Side-chain swaps in a minibinder against an isochorismatase-like protein

The target was an isochorismatase-like domain-containing protein from Actinomycetes.

Target sequence: MDIERRTPENTAIVMIDYVTGFANVISSQTIPENVAGGRALAQTALTFGVPLVLTMGPKDDPRGVLYSEIAAVVGDHPIVNRGLSFDCFDDEGFEAAVEETGRNHLVFAGLTTEGCITHTILSALRRDYEVSLVVDATASASPAAQAASLARLGSYGVTMTTWLGFASELQRTYANEATIAGFREIQANLPAYGMMNESLANVREILGSR

Starting binder sequence: NKEREIREITENFQYSVKYALEDLENFLEMLKEKYDDDDDDDDDEYEEKKEKLREYYAEYIARKFIEFVRKVEEVLSR

A model of the two together, with the target as the first chain:
């Protein structure tokens, strides 16, 4: 029962192919759901100081450009532009970027679950990385493709997580003042959480006095 | 919950259009840069390719709208 917790010091986030033209292929979740998950993971990297590997195809790739919602979070963060292989590890730049993180726990998300994500995760497992997949930020061309891919990856011991579940694993407690503001911004990618946090803040102000 | 399903279908279509237009803008910029290398003799070719890109994305968006209508009709028929 050696359950190792993911921490900012042992984990890297790997975000693959969050690109506008590719977004139009997905149907396992809505585009806004995928955007919210991707934005939340980018914010998680910044809030907790987790190394981020951000990658997409060639610069002239007809599959489009990085989601503007992610670009707004990451700013000038380097992008690894890859060649044509489904396996991101076939690209020397990607392999070097992952190795440079010095992390053994890789948290994957992006497009598509059955495509580049699966190929790259299998390659990461062959390289003895510990792997998690952020299921609600990772999308497929169909619900059936999503289900089959998750079952396959789960059979290899890939940990299935969610973008809020992962962020909360890093935050650990609402009492962690260094990161709590960023964590609440991450939560707000789900509107219901944003509304809850506003309500709690208003009630605390009223009860806490004048 | 028909209202929730229709809202999700609508928001998804709105993003499809938003990203299609961002792609069109990006590829129009790439096309302009390709022909900005002082090759004024190719203005007709540039204009023709520019119109082809616009027509492609107009057709793409029209197909997405048809898909959107069909999805809403499916929900309402249940």
């Amino acid at each position: 029962m050696d359950i190792e917790r993911r921490t900012p010091e042992n984990t890297a986030i790997v975000m693959i192919d969050y690109v506008t033209g590719f977004a139009n292929v997905i149907s396992s979740q809505t585009i806004p759901e995928n955007v919210a998950g991707g934005r939340a993971l980018a914010q998680t990297a910044l809030t907790f100081g987790v190394p981020l590997v951000l990658t997409m195809g060639p610069k002239d790739d007809p599959r489009g450009v990085l989601y503007s919602e992610i670009a707004a979070v990451v700013g000038d963060h380097p992008i690894v532009n890859r060649g044509l292989s489904f396996d991101c590890f076939d690209d020397e730049g990607f392999e070097a970027a992952v190795e440079e993180t010095g992390r053994n726990h890789l948290v994957f998300a992006g497009l598509t679950t059955e495509g580049c994500i699966t190929h790259t995760i299998l390659s990461a497992l062959r390289r003895d990385y510990e792997v998690s997949l952020v299921v609600d930020a990772t999308a497929s061309a169909s619900p059936a493709a999503q289900a089959a891919s998750l079952a396959r990856l789960g059979s290899y011991g890939v940990t299935m997580t969610t973008w809020l579940g992962f962020a909360s694993e890093l935050q650990r407690t609402y009492a962690n003042e260094a990161t709590i503001a960023g964590f609440r911004e991450i939560q707000a990618n789900l509107p219901a959480y944003g509304m809850m946090n506003e309500s709690l803040a208003n009630v605390r102000e009223i009860l806490g006095s004048r | 919950n028909k209202e929730r399903e229709i809202r999700e279908i609508t928001e998804n279509f709105q993003y499809s259009v938003k990203y299609a237009l961002e792609d069109l803008e990006n590829f129009l910029e790439m096309l302009k840069e390709k022909y900005d290398d002082d090759d004024d003799d190719d203005d007709d070719e540039y204009e023709e390719k520019k119109e082809k890109l616009r027509e492609y994305y107009a057709e793409y968006i029209a197909r997405k709208f048809i898909e959107f209508v069909r999805k809403v009709e499916e929900v309402l028929s249940r």

All structures and binding effects described here were computed, and none was tested by experiment.

Trial 1 applied Y19F/E22S/Y60F to the binder, and predicted binding was much weaker. Y19 had hydrogen-bonded to target E69 and Y60 to target N24, while E22 only grazed target T20 and S68. Phenylalanine lacks the hydroxyl for those bonds, but the variant could not be placed reliably on the target, so the cause remained unclear.

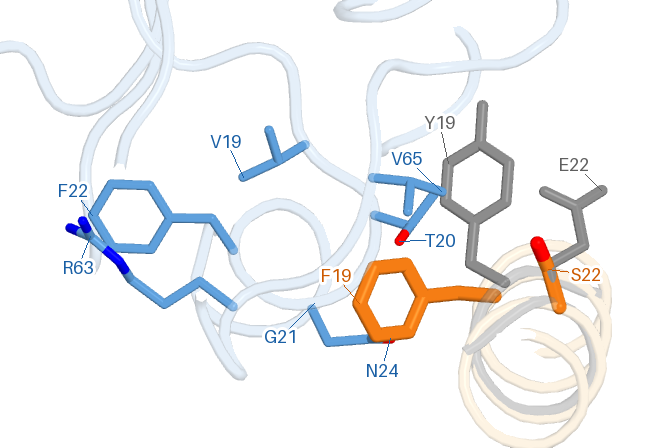
Y19F and E22S laid onto the parent pose near target T20, G21 and N24, with old side chains gray, new ones orange and target residues blue. Each close-up shows one of several predicted models, with close polar atoms joined by dashes; the text counts only contacts that most of the models share.

Trial 2 made Y19M alone, and the modelled interface improved. Methionine kept the tyrosine's packing against target T20, A23, I31 and Y67, while giving up V35 and the bond to E69. Elsewhere, binder E11, K18 and D23 gained contacts with target P32, S68 and T20, respectively. A flexible nonpolar side chain may have let the helix settle better. This variant became the parent sequence.

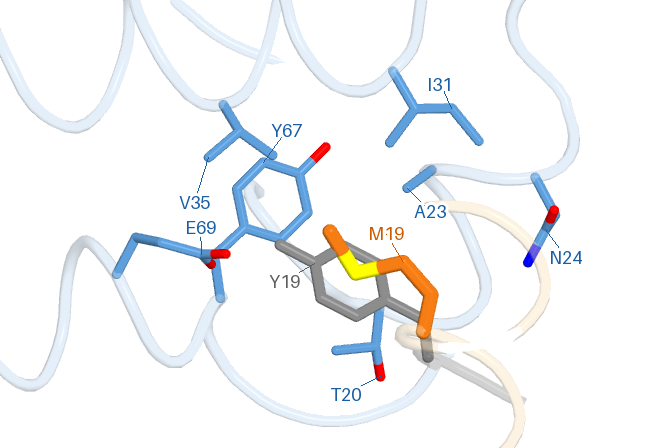
Y19M among target T20, A23, I31, V35, Y67 and E69.

In trial 3, E22A was predicted to be helpful and was kept. Glutamate had hydrogen-bonded to target S68, whereas alanine rested against target T20. Binder K18 also lost its bond to S68, suggesting that a compact nonpolar contact was worth more here than these polar ones.

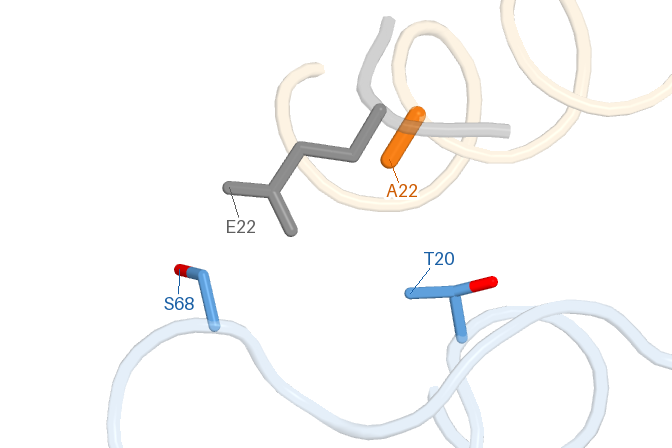
E22A beside target T20 and S68.

Trial 4, A22D/F27M, left predicted binding about the same, and the parent sequence stood. Aspartate only brushed target T20 and S68, and methionine took over the ring's contact with target P62. Binder K18 regained its bond to target S68 while binder D23 lost one to the target G21 backbone, possibly an even trade.

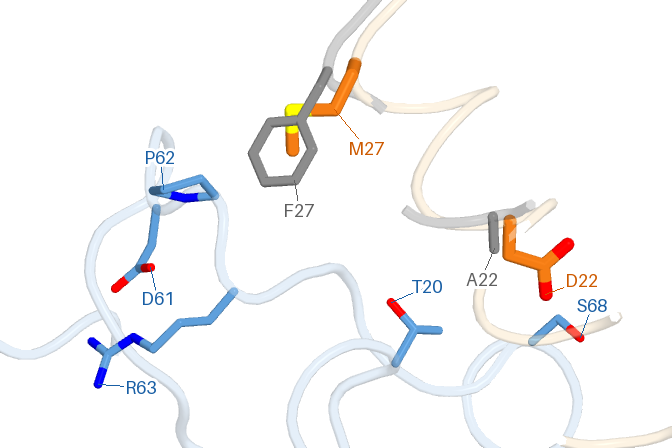
F27M and A22D near target T20, P62 and S68.

N12Y/A20I, in trial 5, was predicted to be severely damaging. N12 had touched target T30 and hydrogen-bonded to the target I31 backbone, and A20 had scarcely reached target N24. No dependable binding arrangement emerged. Either larger side chain could have crowded the interface, and losing the backbone bond may have contributed.

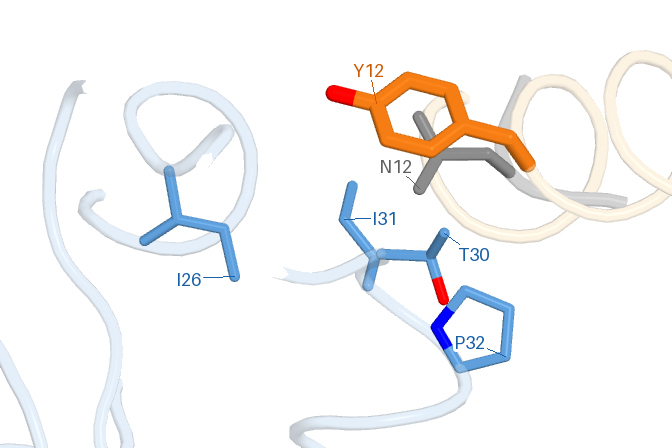
N12Y near target T30, I31 and P32.

With D23T/Y60F in trial 6, predicted binding was stronger, and both swaps entered the parent sequence. Threonine kept a hydrogen bond to target T20 but lost the aspartate's packing there and its bond to the G21 backbone. Phenylalanine lay against target N24 as tyrosine had. These contacts did not explain the gain, though removing a charge may have made the surface easier to bury.

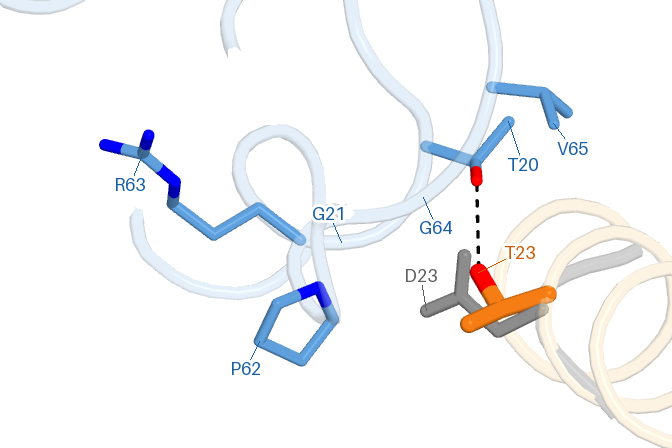
D23T near target T20, G21 and the P62 to V65 loop.

Trial 7 introduced N26H/S77N, which was predicted to be harmless but offered no gain and was not kept. Histidine leaned on target V65 just as asparagine had, and binder position 77 had no lasting contact with the target in either form.

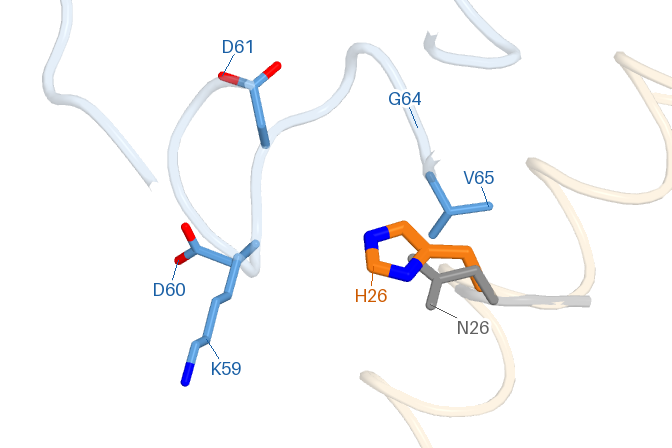
N26H near target D61, G64 and V65.

Trial 8 combined N12V/F60Y, and the modelled interface deteriorated sharply. Valine still met target T30 and P32, but its side chain could not hydrogen-bond to the I31 backbone. The restored Y60 added a bond to target N24, and binder E8 lost touch with target T30. The missing backbone bond was a plausible cause, although the swaps were not separated.

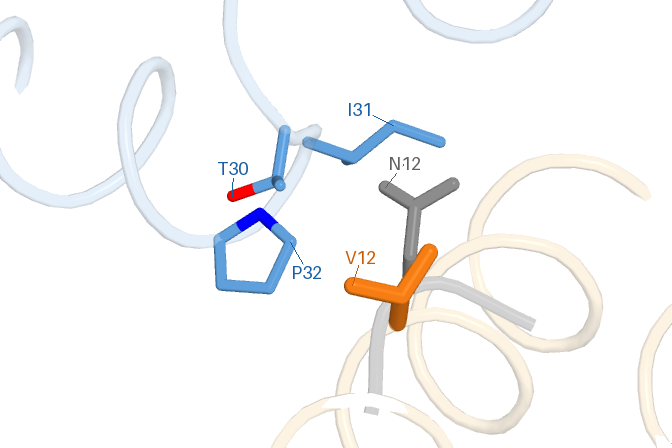
N12V beside target T30, I31 and P32.

Trial 9, A22N/T23V/F60M, gave weaker predicted binding. Asparagine gained a hydrogen bond to target T20 as valine gave one up, and both packed against that residue. Methionine did not hold the contact that F60 had made with target N24, and binder M30 shifted from target D60 to P62. No single swap could be blamed.

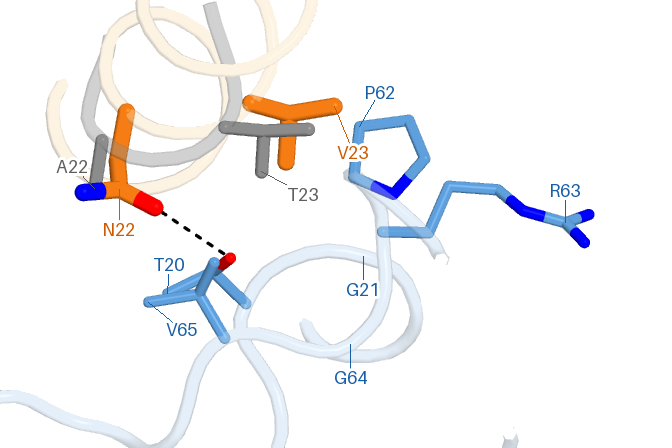
T23V and A22N near target T20, G21 and V65.

In trial 10, D44E was predicted to be neutral and was not retained. Neither acidic side chain, on the binder's second helix, engaged the target steadily.

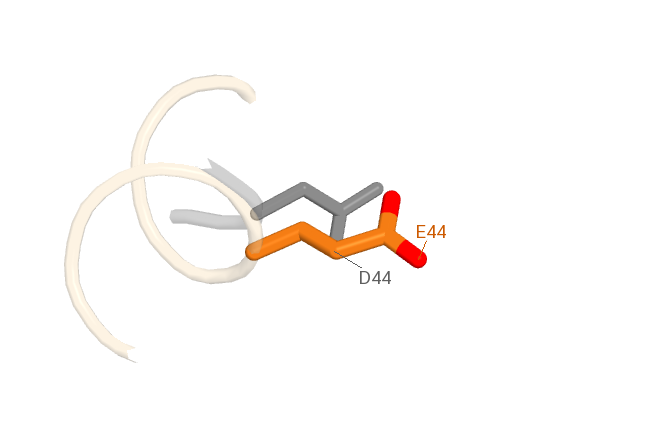
D44E, with no target residue close enough to draw.

Trial 11 made E8Y/E11L/S16N, and predicted binding fell steeply. Tyrosine removed a negative charge near target E33 but gave up the packing against target T30. Leucine preserved the contact with target P32, and asparagine preserved the hydrogen bonding to target N24. So little changed in the contacts that the size of the loss went unexplained.

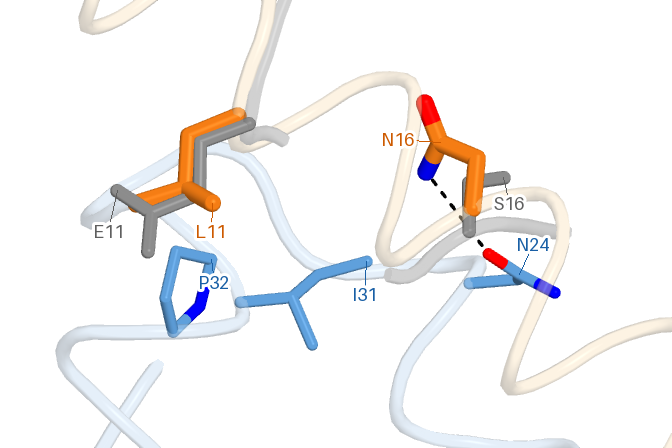
S16N and E11L near target N24, I31 and P32.

Trial 12 took N26H on its own, and predicted binding was essentially unchanged. In this model histidine kept target V65, reached G64 and hydrogen-bonded to the D61 backbone. The added contacts brought no evident advantage, and N26 stayed.

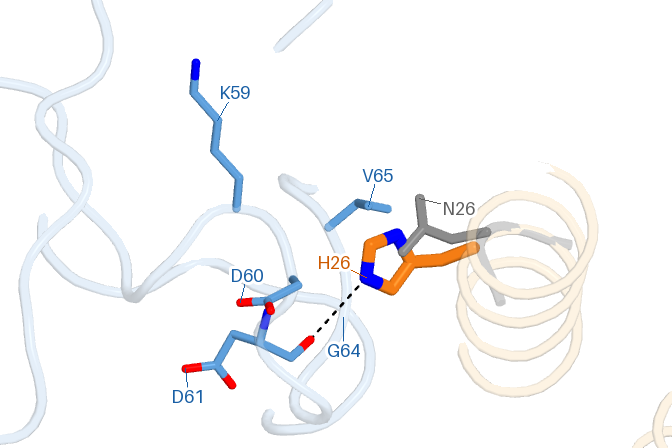
N26H alongside target D60, D61, G64 and V65.

M30L, in trial 13, was predicted to be tolerated without benefit, so the parent sequence stood. Leucine sat against target D60 much as methionine had.

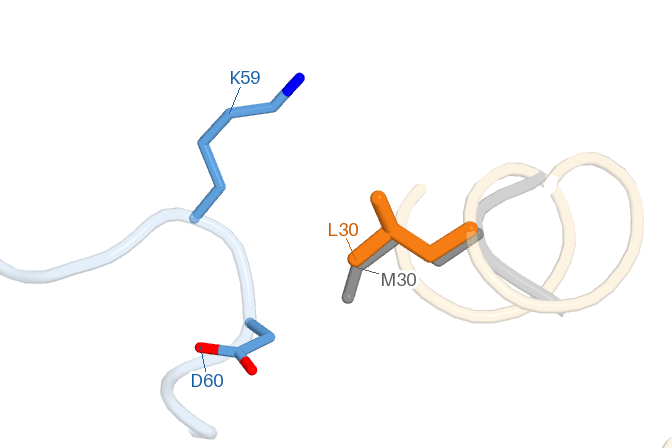
M30L beside target K59 and D60.

Trial 14 made Y15I, and the modelled interface deteriorated greatly. Tyrosine had spanned target I31, P32 and V35, whereas isoleucine fell short of V35, and binder E8 lost its contact with target T30. The shorter, branched side chain apparently could not cover this nonpolar patch as the ring had.

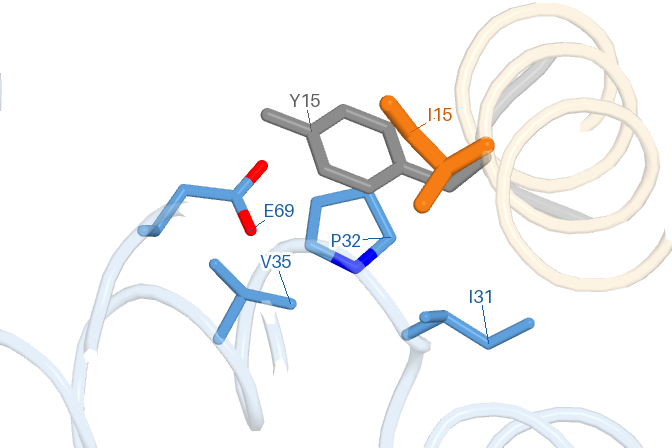
Y15I near target I31, P32, V35 and E69.

In trial 15, E8K/F27Q/M30L was predicted to be advantageous and became the parent sequence. Lysine stayed against target T30 and replaced the like-charge pairing with target E33 by a salt bridge. Glutamine kept the contact with target P62 and added a bond to its backbone, while leucine touched both target D60 and P62. Since M30L alone had changed little, the gain probably involved K8, Q27 or the combination.

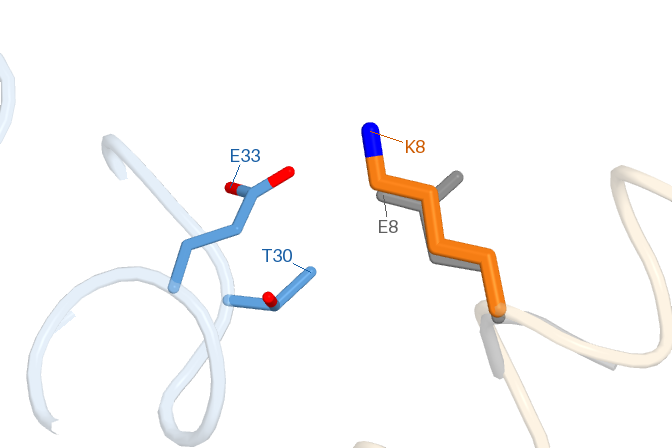
E8K beside target T30 and E33.

Trial 16, Y15R/Q27K, made predicted binding far weaker. Y15 had covered target I31, P32 and V35, and Q27 had bonded to the target P62 backbone. The variant's placement was too uncertain to assign new contacts. A charge on the nonpolar patch may have been costly, but the lysine could also have contributed.

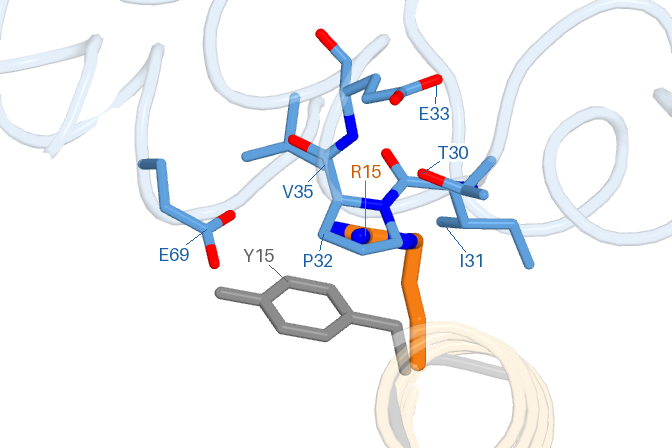
Y15R laid onto the parent pose near target I31, P32, E33 and V35.

The best design came from trial 15 and carried E8K/Y19M/E22A/D23T/F27Q/M30L/Y60F. Its interface was modelled with confidence, and its predicted binding was much stronger than that of the starting design.

Final binder sequence: NKEREIRKITENFQYSVKMALATLENQLELLKEKYDDDDDDDDDEYEEKKEKLREYYAEFIARKFIEFVRKVEEVLSR

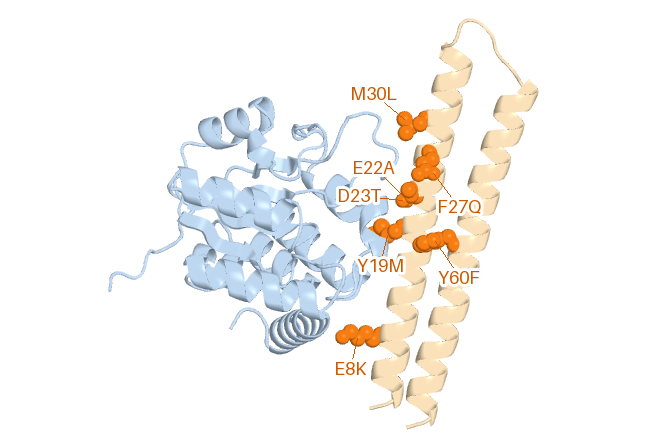
The whole final complex, with the target pale blue, the binder pale orange and side chains that differ from the start as orange spheres.

Overall, the predictions favored an interface carried by the binder's first helix. At its center, an aromatic Y15 covered target I31, P32 and V35, and a flexible, nonpolar M19 met target T20, A23, I31 and Y67. Small, uncharged A22 and T23 suited the surface around target T20. The best design also retained the hydrogen bonds from N12 to the target I31 backbone and from S16 to target N24, along with the salt bridge from K18 to target E69.

Toward the edges, the models favored a positive K8 opposite target E33, a polar Q27 and nonpolar L30 along the target D60 to P62 loop, and an aromatic F60 against target N24. Like T23, these showed a benefit only in combinations. The clearest thing to avoid was replacing the ring at binder position 15. Evidence from combined swaps also argued against replacing N12, and extra hydrogen bonds alone did not ensure stronger predicted binding.